# Editing a nanobody against a Tumebacillus DUF1659 protein

The target, a DUF1659 domain-containing protein from Tumebacillus: MINTNEGFSSMSLHLQTGFDEKGAPLYKDKSYSRVLPSAAQDDVYAVGEALASLSSYQLHHIQLTNREDLTRI

The starting nanobody, numbered sequentially: QVQLVESGGGLVQAGGSLRLSCVVSGSVSNVLLEGWYRQAPGKQRELVAAISSTGLIIYVDSVKGRFTISKDNAKKTVYLQMNSLKPEDTADYFCNLVLKGGGFTHVWGQGTQVTVSS

In silico complex, binder last:
């Protein structure tokens, strides 16, 4: 029998910060932790958009990373 | 008109605790996100913690496990419980609301200073 413990998830905003000298897009990530694993994806994205709105950077996508510990019992 | 008033800052020794409060006054609708930001001298303002209208909670990694955001909707108050404080937590702490309409509107308080001595 396997017991599964869900840890806190993290979210990472992938932001376009501009373009290089050749016109290719430049990106950076901003990461946040302690996201509850039950968070709705629509809510995660809305929060990410709200946080991105403080800057002129365009939100490209959000990476949501979940963590689970598996233990044989 | 919406106003945010922070309180609870002060001087505390490393390892100590403080509880910040942010009272929201005025009529608000369409609140998406409530949060705390901080700004140390010479640095950019950074998010510390936020809580969404549906209960989603996030923290910056540097405060993980030490700070807790909560809210009391009846009192229109957002709290930040800060435990195990470190000198690097020294900053001006700002309450923030994000209102969702046609776009995003940020409302800021005037801030409360937290100083952590070693």
């Amino acid at each position: 029998m396997i017991n599964t413990n869900e840890g806190f998830s993290s979210m990472s905003l992938h932001l376009q910060t501009g373009f290089d000298e050749k016109g290719a897009p430049l990106y950076k990530d901003k990461s946040y932790s302690r996201v509850l694993p039950s968070a709705a994806q629509d809510d995660v994205y809305a929060v990410g958009e709200a946080l991105a709105s403080l800057s002129s950077y365009q939100l490209h996508h959000i990476q949501l990373t979940n963590r689970e510990d598996l233990t044989r019992i | 008109q919406v106003q945010l008033v922070e309180s609870g800052g002060g001087l505390v020794q490393a390892g100590g605790s403080l509880r910040l409060s942010c009272v929201v006054s005025g009529s608000v609708s369409n609140v998406l996100l409530e949060g705390w930001y901080r700004q140390a001298p010479g640095k950019q303002r950074e998010l510390v913690a936020a809580i969404s209208s549906t209960g989603l909670i996030i923290y910056v990694d540097s405060v993980k496990g030490r700070f807790t955001i909560s809210k009391d909707n009846a009192k229109k108050t957002v709290y930040l419980q800060m435990n195990s404080l470190k000198p690097e937590d020294t900053a001006d702490y700002f309450c923030n609301l994000v209102l969702k309409g046609g776009g995003f509107t940020h409302v800021w308080g005037q801030g409360t200073q937290v100083t952590v001595s070693s």

All structures and binding outcomes here are computed, and none has been tested in the lab.

## 1. What does S53L do in CDR2?

The binder's S53 has no lasting contact with the target. With leucine, predicted affinity is higher, and this candidate becomes the parent. L53 finds no partner either, but nearby binder residues L56 and I58 now meet target R34, and I57 meets target V35. Any benefit is probably indirect.

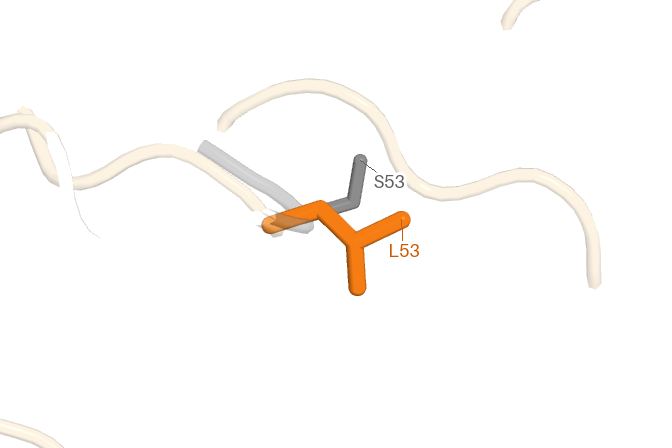
S53L, with no target residue near enough to draw; close-ups show old side chains in gray, new ones in orange and target residues in blue. In every panel, a dashed line is a polar contact in that particular model; the text follows the consensus of the predictions, so the two can differ.

## 2. How does V98Y fare in CDR3?

The binder's V98 rests against A50 on the target's helix. Predicted affinity drops sharply, so the parent stays. Tyrosine still meets A50, but binder I57 loses its backbone hydrogen bond to target V35. The ring may disturb how this particular parent sits.

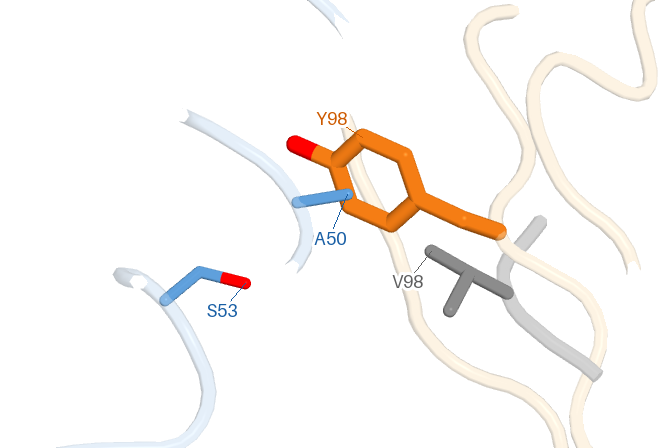
V98Y beside target A50 and S53.

## 3. What comes of I57W?

In CDR2, I57 touches the target's strand residue V35 and shares a backbone hydrogen bond with it. The candidate has lower predicted affinity and is dropped. Tryptophan reaches target L36 but loses both links to V35, perhaps because its bulk pushes the backbones apart.

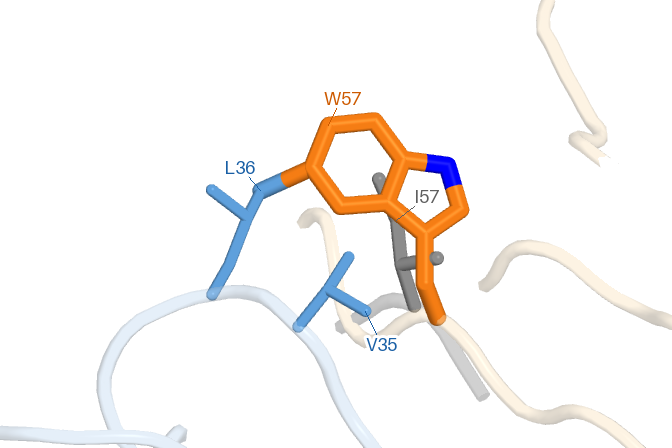
I57W with target V35 and L36.

## 4. What happens with T54I?

The binder's T54, also in CDR2, touches only target D43. Predicted affinity rises, and the edit is kept. The nanobody settles into a new position, with I54 among target M11, V35, A39, D43, V44 and V47, and its backbone hydrogen-bonded to target L36. This mostly nonpolar pocket between strands and helix likely suits isoleucine better than threonine, whose hydroxyl is costly to bury.

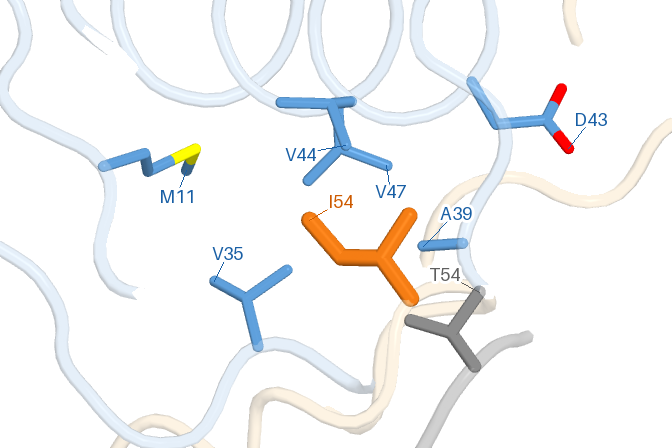
T54I amid target M11, V35, A39, D43, V44 and V47, with the old binder overlaid on the new pose.

## 5. Where does L56V+V98L lead?

The binder's L56 lies against target Y32 and V35, while its V98 only grazes target A50. The pair gives higher predicted affinity and makes the new parent. V56 keeps both strand contacts, and L98 meets A50 more fully. Leucine's longer reach may help, though neither edit is tested alone.

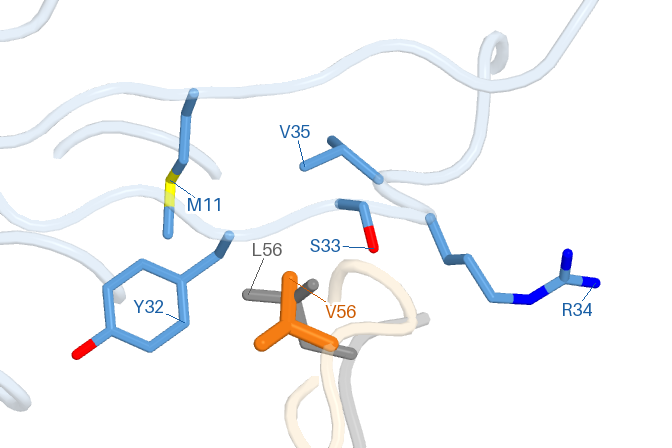
L56V near target M11, Y32, S33, R34 and V35.

## 6. What is the effect of L53S+I54T?

These edits restore two starting residues where binder L53 now touches target D43 and I54 fills the pocket. Predicted affinity is far lower, and both are rejected. The nanobody moves, its S53 has no regular partner, and T54 reaches only D43. Together with candidate 4, this suggests that emptying the pocket accounts for much of the loss.

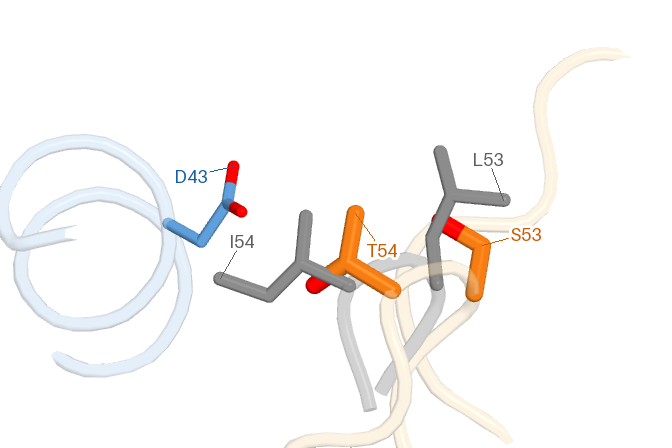
L53S+I54T by target D43, with the old binder overlaid on the new pose.

## 7. Does I58L matter?

I58, in CDR2, contacts target L51. Predicted affinity is about the same, so the parent keeps isoleucine. Leucine holds on to L51 and adds target Y32, suggesting that either shape can cover this nonpolar patch.

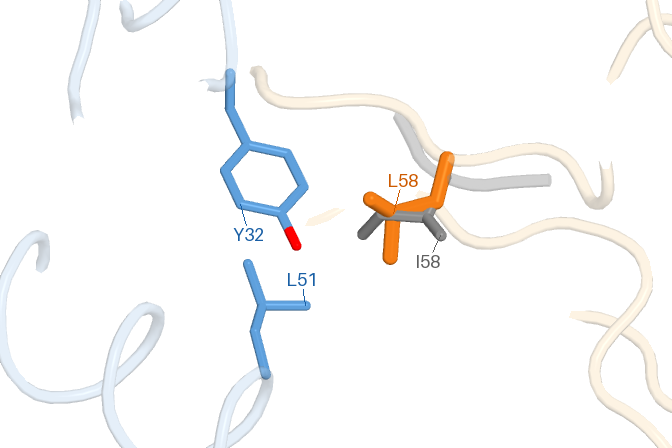
I58L with target Y32 and L51.

## 8. And L33I in CDR1?

The binder's L33 also leans on target L51. The swap leaves predicted affinity essentially unchanged and is not kept. Isoleucine touches target A50 as well as L51, but with the same size and greasy character, it probably does much the same job.

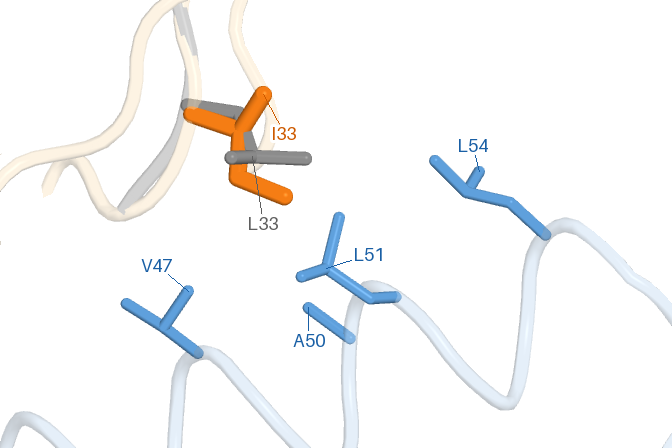
L33I facing target V47, A50, L51 and L54.

## 9. How does I54K+V56L turn out?

The binder's I54 occupies the pocket, and V56 sits against target Y32 and V35. Predicted affinity falls steeply, and the parent stands. In a rearranged complex, K54 leaves the pocket and forms a salt bridge with target D42, while L56 takes over part of the space. Leucine at 56 was compatible with I54 in candidate 4, so the likelier cause is lysine, whose charge is hard to bury.

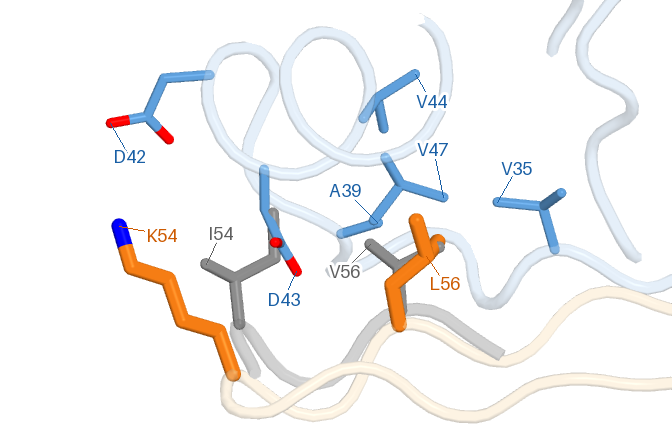
I54K+V56L with target V35, A39, D42, D43, V44 and V47, the old binder overlaid on the new pose.

## 10. What does F104L change?

F104, in CDR3, lies over target E49 and A50. Predicted affinity holds roughly level, and phenylalanine stays. Leucine retains only A50, so an aromatic ring seems dispensable here in this parent.

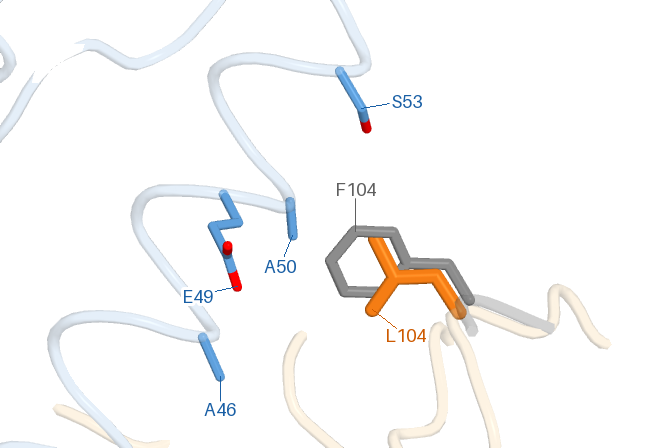
F104L near target A46, E49, A50 and S53.

## 11. What follows from G55D+V56M?

The binder's G55 brushes target R34 and L36, and V56 meets target Y32 and V35. This candidate comes out lower in predicted affinity and is set aside. D55 lies against L36, while M56 trades V35 for target M11. A charge beside leucine, the loss of glycine's flexibility or methionine's different fit could each be responsible.

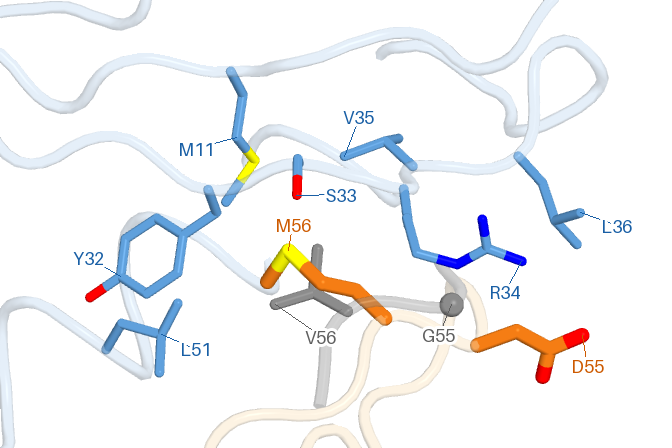
G55D+V56M with target M11, Y32, S33, R34, V35, L36 and L51.

## 12. What about L33R+K100T?

Binder L33 touches target L51, and K100, in CDR3, touches target A46. Much lower predicted affinity rules the pair out. R33 only skims target A50 and L54, T100 has no consistent partner, and binder L98 loses A50. Arginine plausibly suits this nonpolar helix face poorly, though removing the lysine may also contribute.

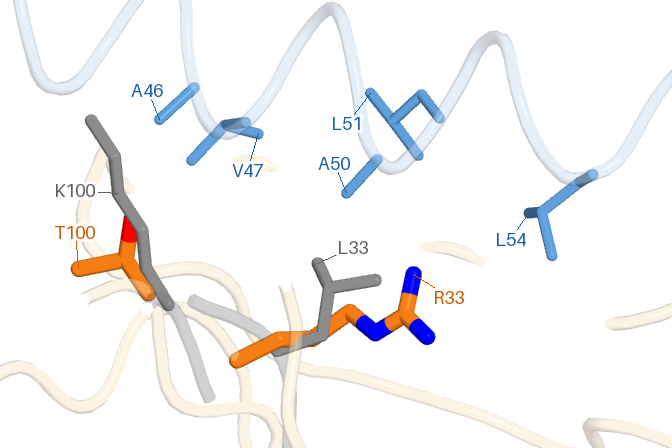
L33R+K100T along target A46, V47, A50, L51 and L54.

## 13. What does S52T+L98Y+G102Y bring?

Binder S52, in CDR2, meets target V47. In CDR3, L98 meets target A50, and G102 makes no lasting contact. Predicted affinity is higher, and all three edits carry forward. T52 keeps V47 and Y102 finds no partner, while Y98 spans target A50 and L54 and hydrogen-bonds to target S53.

Tyrosine at 98 lowered predicted affinity in candidate 2, so its value may depend on the repositioning that came with I54 or on the other intervening and accompanying edits. None of these three can take the credit alone.

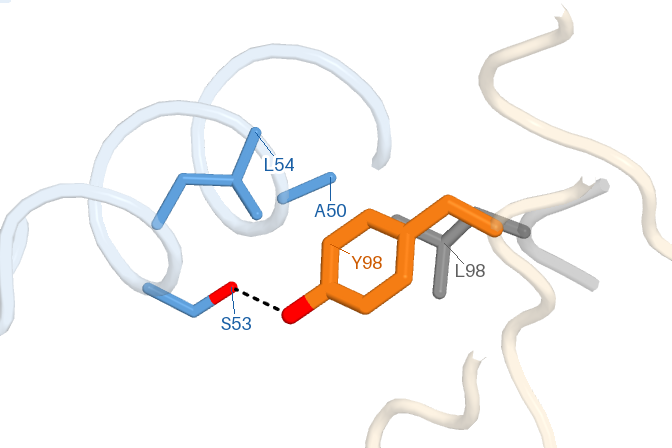
L98Y with target A50, S53 and L54.

## 14. How does L32F+T52V play out?

The binder's L32, in CDR1, touches target A46 and A50, and T52 touches target V47. Predicted affinity is far lower, leaving the parent in place. The complex cannot be modelled reliably, so contacts offer no explanation. Phenylalanine might crowd the helix, or the loop might need threonine's hydroxyl.

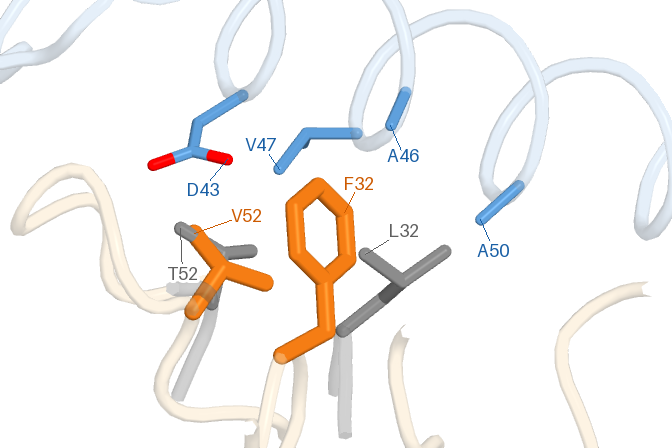
L32F+T52V near target D43, A46, V47 and A50.

## 15. What results from Y98D?

The binder's Y98 covers target A50 and L54 and hydrogen-bonds to target S53. Aspartate lowers predicted affinity and is not adopted. It scarcely reaches A50, and a new salt bridge from binder K100 to target D43 does not make up the difference. A short, charged side chain probably leaves this helix surface poorly covered.

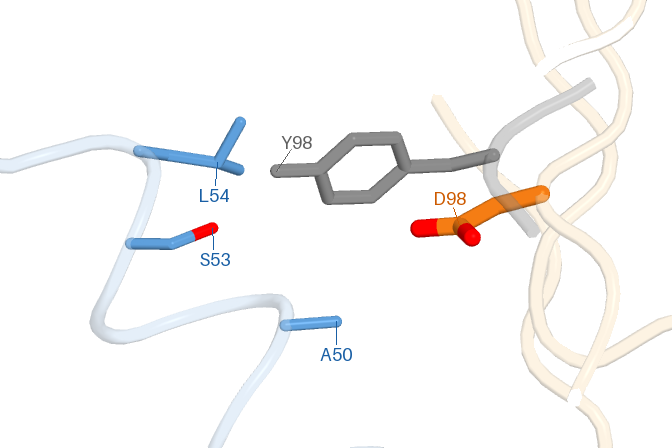
Y98D beside target A50, S53 and L54.

## 16. What happens with I54M+F104S?

Binder I54 fills the pocket, and F104 now spans target E49, A50 and S53. Predicted affinity is much lower, and the parent is retained. No dependable model of the complex emerges. Flexible methionine may fit the pocket less well, or serine may cover too little helix, but the two effects cannot be separated.

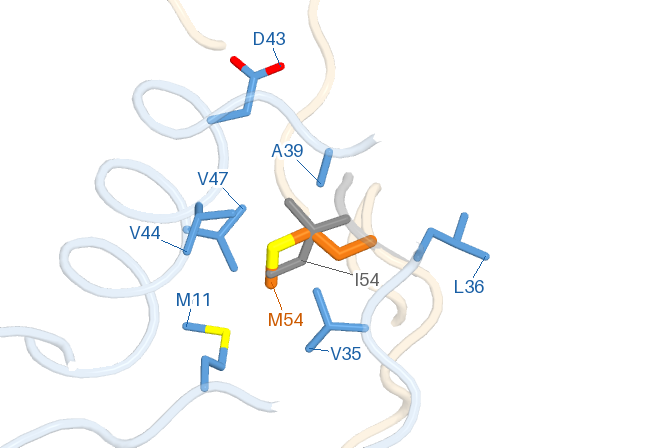
I54M with target M11, V35, L36, A39, D43, V44 and V47.

## What does this target want from a binder?

Candidate 13 is the best overall, with a confidently modelled interface and far higher predicted affinity than the start. It carries S52T+S53L+T54I+L56V+V98Y+G102Y.

Its sequence: QVQLVESGGGLVQAGGSLRLSCVVSGSVSNVLLEGWYRQAPGKQRELVAAITLIGVIIYVDSVKGRFTISKDNAKKTVYLQMNSLKPEDTADYFCNLYLKGYGFTHVWGQGTQVTVSS

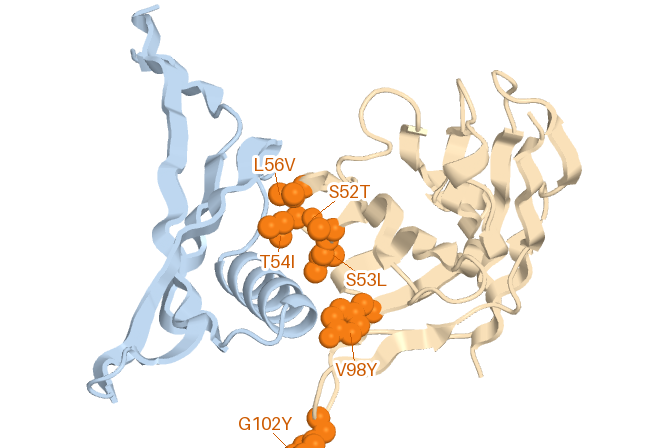
The final complex, with the target in pale blue, the binder in pale orange and side chains that differ from the start as orange spheres.

Above all, the predictions favor isoleucine at binder position 54, filling the pocket between the target's strands and helix while its backbone bonds to target L36. Around it in the binder, they favor leucine at 53, a modest nonpolar residue such as valine at 56, and isoleucine or leucine at 58.

Along the target's helix, the favored design places L32 against target A46 and A50, T52 against target V47, and Y98 across target A50, S53 and L54. Its K100 forms a salt bridge with target E49. Leucine or isoleucine serves at binder 33, and phenylalanine or leucine at 104, though those swaps were tried only in an earlier parent.

The predictions argue against threonine at binder 54, tryptophan at 57 and aspartate at 98. Charges at 33, 54 and 55 also look risky, although each came with a second edit. Above the mostly nonpolar surface of this target, they favor well-fitted hydrophobic side chains, and a large ring such as tyrosine at 98 appears to suit only the right surroundings.